# Side-chain requirements of a minibinder against a Chitinivorax anti-anti-sigma factor

The target is an anti-anti-sigma factor from Chitinivorax, or possibly one domain of it. Its binding site is a largely helical surface on which hydrophobic side chains lie among polar and charged ones.

Target sequence: MQIRTERSDRKMKLILAGYFTFDAYREFKNQYTPLLESGDFSELEIDLGQVEYLDSSALGMLLLLRERMDNKPVVLSNAQGTVKQVLEVANFHHLFTMR

Starting minibinder, 94 residues: SEEEEEKRRKLLREILDELKRIFRRVGGPSKRARKLIEAAEKTEDEEDIIRYALYFLGYLADAVSDNDDDLEEDRKLVKKLSDQLEEEIIKENQ

The predicted pose of the binder on its target:
Amino acid sequence: MQIRTERSDRKMKLILAGYFTFDAYREFKNQYTPLLESGDFSELEIDLGQVEYLDSSALGMLLLLRERMDNKPVVLSNAQGTVKQVLEVANFHHLFTMR
Amino acid sequence: SEEEEEKRRKLLREILDELKRIFRRVGGPSKRARKLIEAAEKTEDEEDIIRYALYFLGYLADAVSDNDDDLEEDRKLVKKLSDQLEEEIIKENQ
């Protein structure tokens, strides 16, 4: 899985591409951990538009990220096809802002 | 049917219980870990069972992702449970 980081003011964006699965955890954590440690942001967006597949482990990783963000909003954006369907099945639209 | 729903809920409970067992072994004795385990034991609703199973899966992915060869068997088991949980989540929406 490939991850790019973009920043606009106090809003941070992680752009994920490929397969968001169990084996991607270390890369995903390594990208967001410095953002959490800095504390200099108000929102984190996870752009899923180029994610072809995610599994149950990815869902769990997103829940853990949400917990670690405390009360700062986490946005899941651009989910397509099967990825969007899995997020909706897991009721993530009740836990995250999805756009 | 009620019979199929009960069977599915039992399978989800078994997955959650296996994830909890691994987490007790590798997650360490912390206040947060104890709270998570206690909350999961009180859960009876299927949506809540799935949600707690996903929480444990996230914590376990974190706990077993280190470059420690002693964790290899735990990583395999967690990945297997991840696949089983996904299968049940997808089935619910068929």

The binder meets this site mainly through its third and fourth helices. All structures and binding outcomes here are computed, not measured. Each candidate is compared with the parent sequence, the best design so far, and mutations always refer to binder residues.

## 1. V64->T

V64, in helix 3, only grazes target F22. Relative to the parent sequence, V64->T is predicted to bind better, and it is kept. Threonine adds a hydroxyl within a similar shape but touches F22 just as lightly, so the contacts leave the gain unexplained.

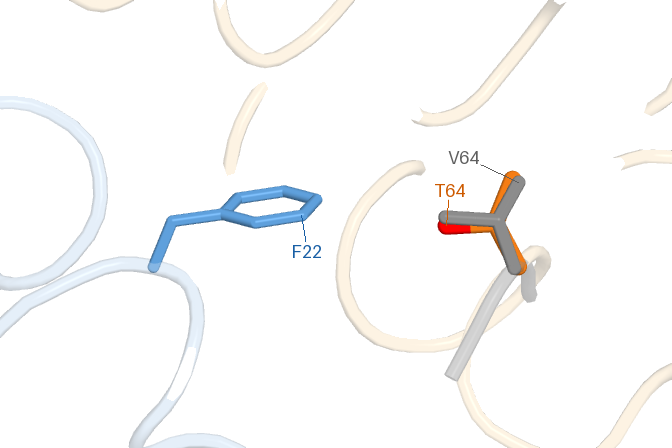
V64->T beside target F22, with the old side chain gray, the new one orange and the target blue. Each close-up shows one of several predicted models, with close polar atoms joined by dashes; the description keeps to bonds found in a majority of the models.

## 2. L57->M, D62->N and L85->I

In helix 3, L57 rests against target S56 and S57, while D62 hydrogen-bonds to target Y25 and forms salt bridges with K29 and R68. L85, in helix 4, contacts target S56. In terms of predicted binding, this candidate is a large step backward and is dropped.

I85 retains its contact, but M57 loosens against the serines, and N62 offers only hydrogen bonds to K29 and R68. Losing the negative charge is a plausible cause, although it is not tested alone.

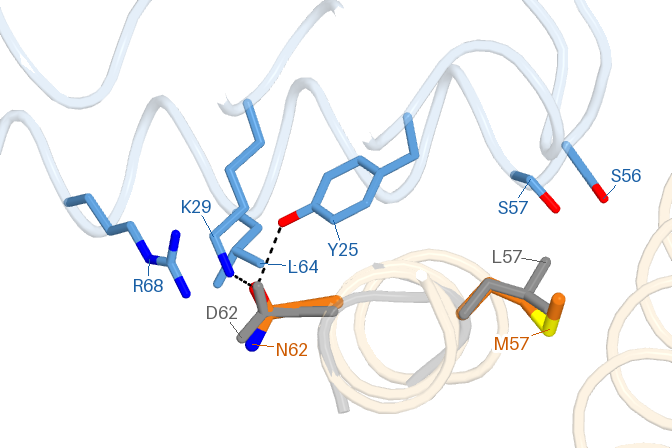
D62->N and L57->M with target Y25, K29, S56, S57, L64 and R68.

## 3. L57->H, T64->Y and K79->W

L57 contacts target S56 and S57, and T64 brushes F22. K79, in helix 4, lies against target F22 and pairs with D23. This variant is predicted to engage the target far less strongly than the parent sequence and is discarded.

Both Y64 and W79 contact F22, but the D23 salt bridge disappears and H57 loses S56. Added aromatic bulk may not compensate for these losses.

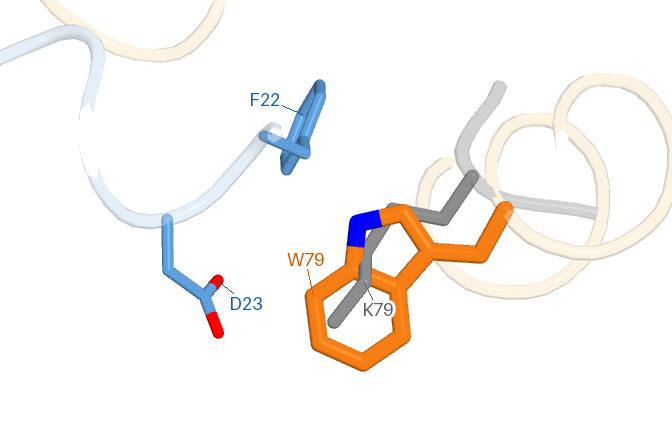
K79->W beside target F22 and D23.

## 4. A61->F

A61, in helix 3, nestles against target F22, Y25 and M61. Carrying A61->F, the binder is expected to bind far worse, so alanine stays. The ring reaches target F22 and S57 but loses Y25 and M61, while binder L57 and V78 lose their contacts too. Phenylalanine appears too large for the space.

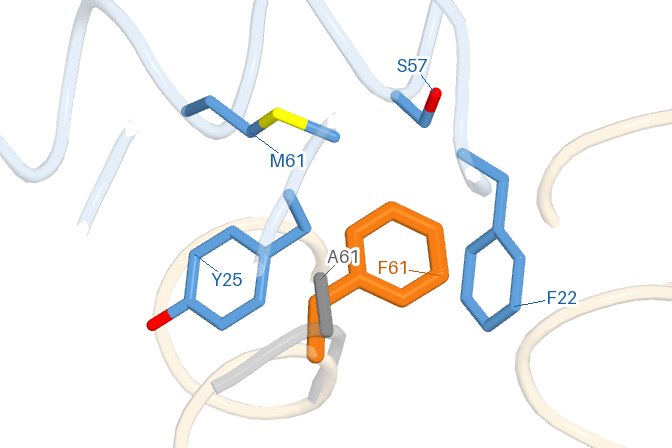
A61->F among target F22, Y25, S57 and M61.

## 5. E47->H

E47, in helix 3, hydrogen-bonds to target N91. The change seems to do little to predicted binding and is not adopted. Histidine only skims N91, suggesting that the hydrogen bond contributes little.

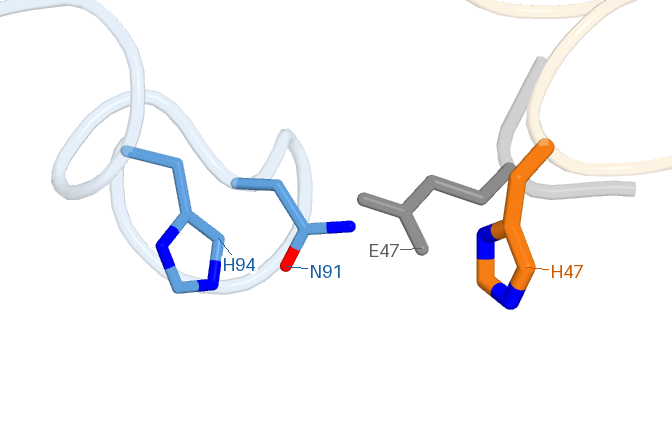
E47->H near target N91 and H94.

## 6. E47->R and E92->R

E47 bonds to target N91, whereas E92, in helix 4, has no steady partner. With both mutations, the modelled interaction roughly matches that of the parent sequence, which is retained. R47 and R92 make only glancing contact with target N91 and V89, respectively, so charge may matter little at these edges.

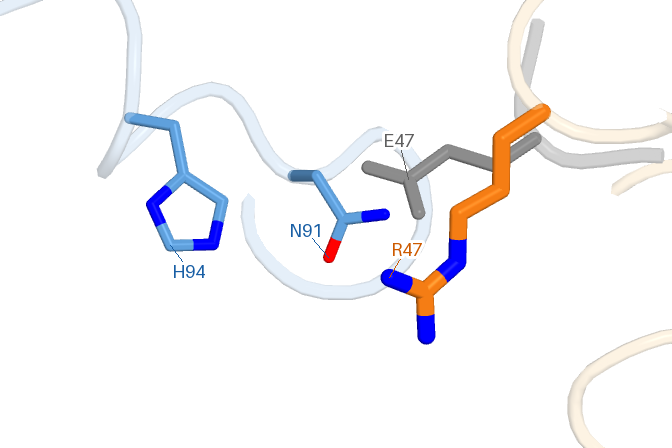
E47->R near target N91 and H94.

## 7. D62->E

D62 bridges to target K29 and R68, hydrogen-bonds to Y25 and lies against L64. Relative to the parent sequence, D62->E is predicted to bind worse, and it is rejected. Glutamate preserves the salt bridges and hydrogen bond, but rests against K29 instead of L64. With charge unchanged, the shorter aspartate seems simply to fit better.

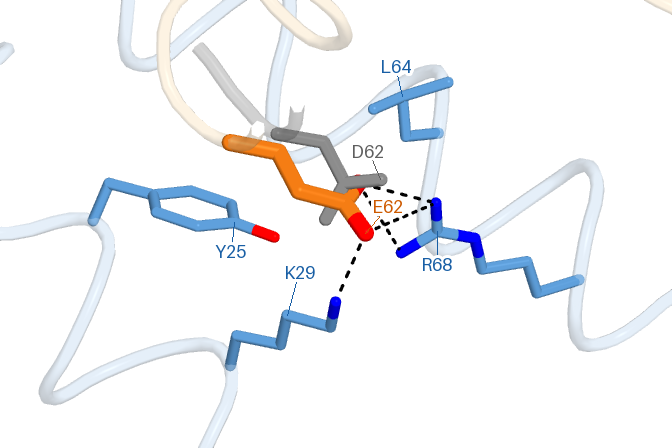
D62->E with target Y25, K29, L64 and R68.

## 8. Y59->R and S65->R

Y59, in helix 3, covers target L64 and hydrogen-bonds to E67. S65, in the following loop, touches target Y25. For predicted binding, the pair is a major setback and is dropped.

R59 gains a salt bridge to E67 but leaves L64, and R65 finds no steady partner. Binder D62 also loses target L64 and R68. The added positive charges may sit poorly near the target's basic residues.

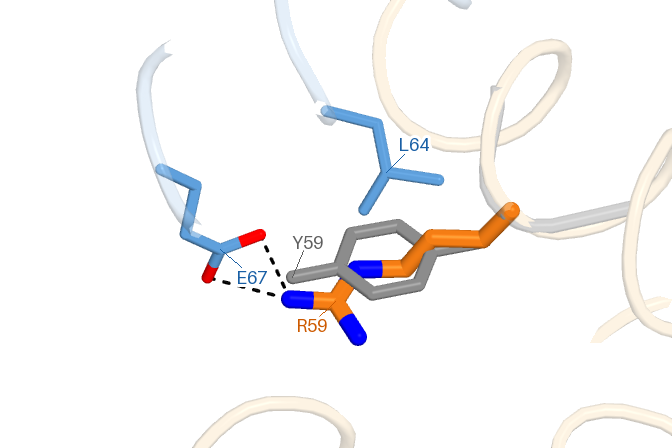
Y59->R beside target L64 and E67.

## 9. L54->F and S82->V

L54, in helix 3, contacts target S56, L59 and L63. S82, in helix 4, hydrogen-bonds to target S57. This variant is predicted to engage the target more strongly and becomes the parent sequence.

F54 contacts S56 and L59, while V82 has no steady partner. Binder K79 switches from target F22 and D23 to D55, and binder D83 bonds to target S56. Better hydrophobic filling or this rearrangement could be responsible, and neither mutation can be credited alone.

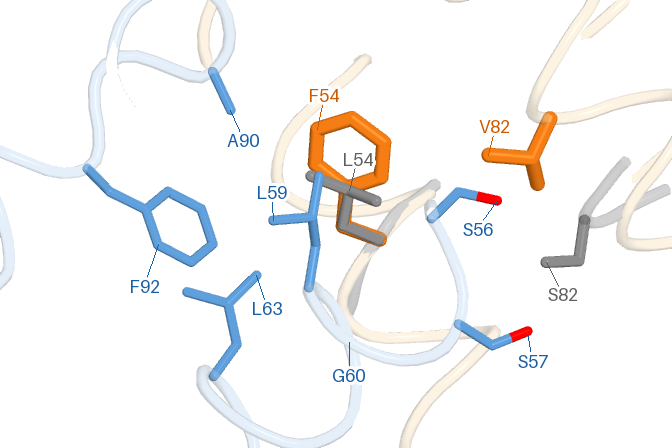
L54->F and S82->V with target S56, S57, L59, L63, A90 and F92.

## 10. D66->S

D66, in the loop after helix 3, forms a salt bridge with target R26. Carrying D66->S, the binder is expected to bind much like the parent sequence, which stands. S66 makes a backbone hydrogen bond to R26, and binder N67 also bonds to it, perhaps offsetting the lost charge pair.

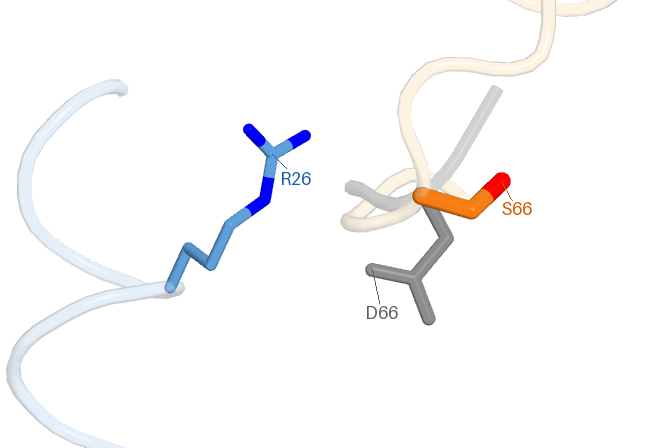
D66->S beside target R26.

## 11. A61->V

A61 sits against target F22 and Y25. The change seems to leave predicted binding about where it was and is set aside. Valine keeps both contacts and adds target M61, so the space apparently accepts a small branched side chain, unlike the earlier ring.

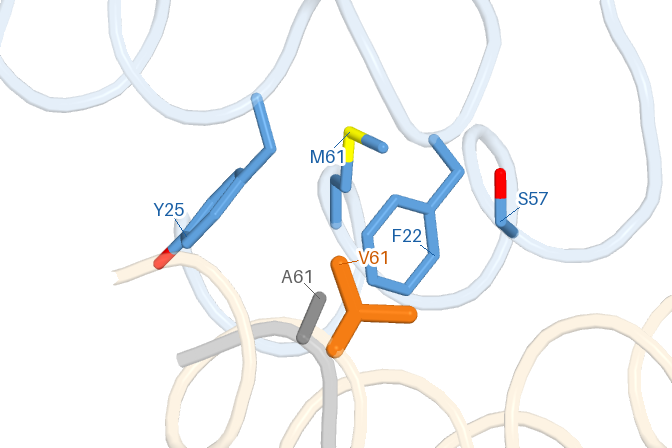
A61->V among target F22, Y25, S57 and M61.

## 12. Y59->M

Y59 lies on target L64 and bonds to E67. Carrying Y59->M, the binder forms a weaker predicted interaction, so tyrosine stays. Methionine keeps L64 but loses the E67 bond, and the binder shifts. Since the arginine variant kept only E67, tyrosine's advantage may be that it serves both partners.

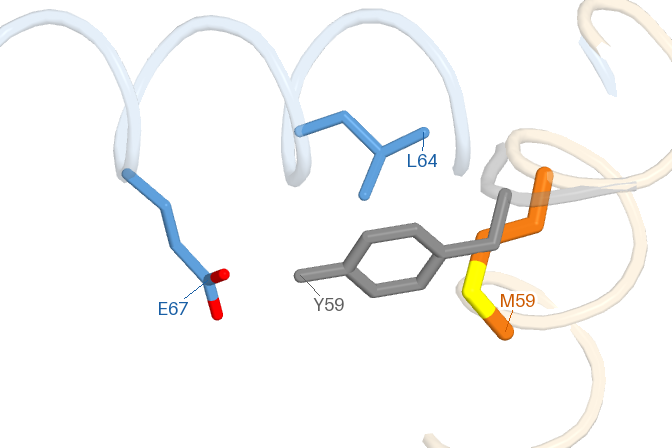
Y59->M beside target L64 and E67.

## 13. K31->E, A61->V and E86->T

A61 contacts target F22 and Y25, while K31 in helix 2 and E86 in helix 4 have no steady partners. Relative to the parent sequence, this candidate is predicted to bind better, and all three mutations are carried forward.

The binder shifts, with T86 lying against target D55 and hydrogen-bonding to the side chain and backbone of S56. V61 keeps alanine's partners, and E31 remains out of contact. As A61->V alone was neutral, a short, uncharged residue beside acidic D55 is an attractive explanation, though unproven.

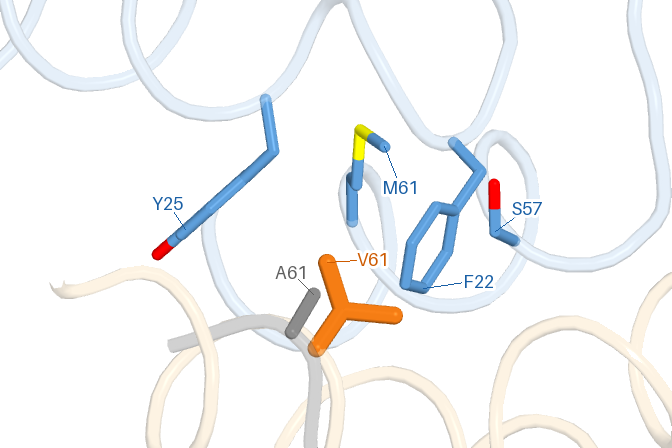
A61->V with target F22, Y25, S57 and M61.

## 14. G58->L, D62->W and I89->Y

G58, in helix 3, lightly touches target G60, M61 and L64. D62 holds target Y25, K29 and R68, and I89, in helix 4, contacts target V86. In terms of predicted binding, the combination is a severe loss and is rejected.

The binder can no longer be placed reliably, so new contacts cannot be read. Bulk at the close approach of G58 and removal of the D62 charge are both plausible causes.

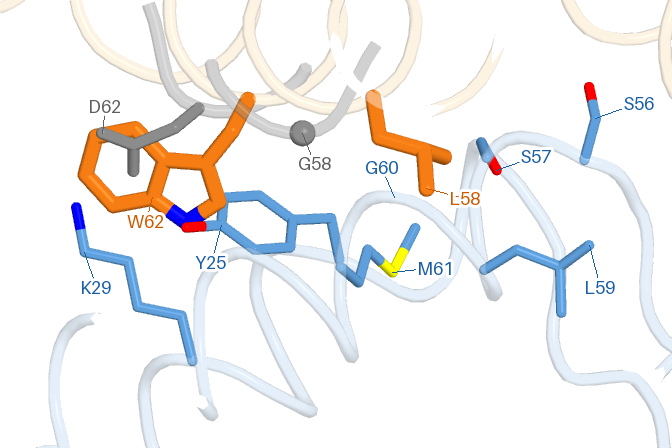
D62->W and G58->L, laid onto the parent sequence's pose, with target Y25, K29, G60 and M61.

## 15. E46->L

E46, in helix 3, makes no steady target contact. The variant is predicted to engage the target about as strongly as the parent sequence and is not kept. Leucine also stays clear of the target, which likely explains the indifference.

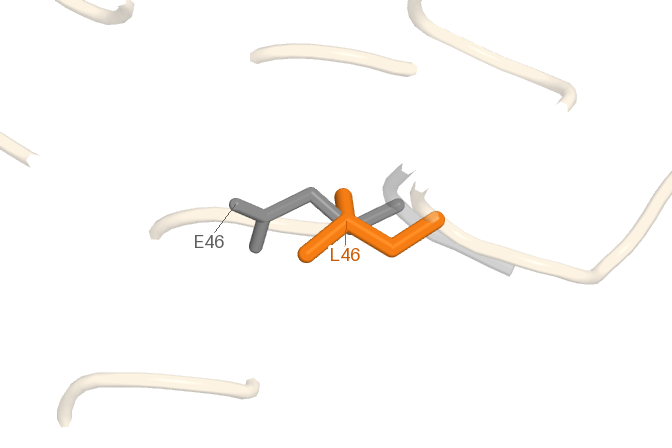
E46->L, with no target residue close enough to draw.

## 16. E47->Q and N93->A

E47 hydrogen-bonds to target N91, and N93, at the end of helix 4, touches target Q85 and V89. Carrying both mutations, the binder is expected to bind better, and they are retained.

Q47 only brushes N91, and A93 keeps just Q85, so their contacts do not explain the gain. Binder D83 no longer sits close to target D55, which may relieve repulsion, and alanine may steady the helix.

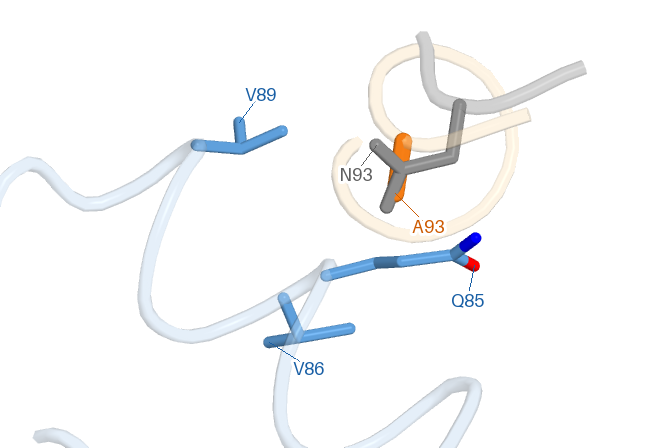
N93->A near target Q85, V86 and V89.

## What the target asks of a binder

The best design is candidate 16, which has a confidently modelled interface and is predicted to bind far better than the starting design.

Final sequence: SEEEEEKRRKLLREILDELKRIFRRVGGPSERARKLIEAAEKTEDEQDIIRYAFYFLGYLVDATSDNDDDLEEDRKLVKKLVDQLTEEIIKEAQ

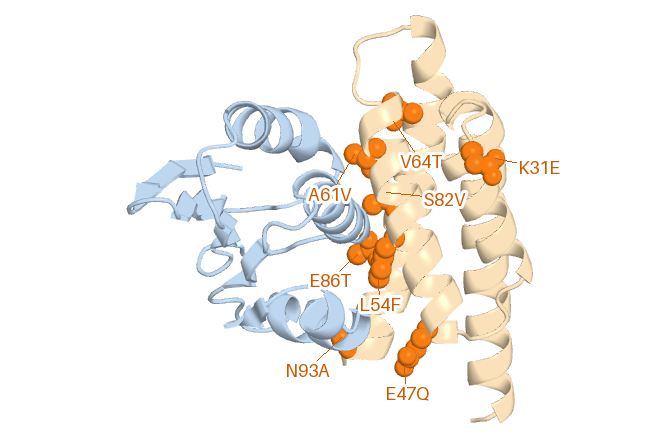
The final complex, with the target pale blue, the binder pale orange and side chains that differ from the start as orange spheres.

In helix 3, the predictions favor aspartate at binder position 62, facing target Y25, K29 and R68, and tyrosine at 59, spanning target L64 and E67. Position 61 suits alanine or valine against target F22 and Y25, and threonine is preferred to valine at 64.

The remaining preferences come from combined mutations and are less certain. They favor phenylalanine at 54 against target L59, L63 and A90, and leucine at 57 beside target S56. In helix 4, they favor valine at 82, which finally contacts target F22, D55 and S57, and threonine at 86, bonded to target S56. Positions 46, 47, 66 and 92 appear tolerant.

The predictions discourage a large ring at 61, a longer acid at 62 and replacement of Y59. More tentatively, they argue against removing the charge at 62 or adding bulk at 58.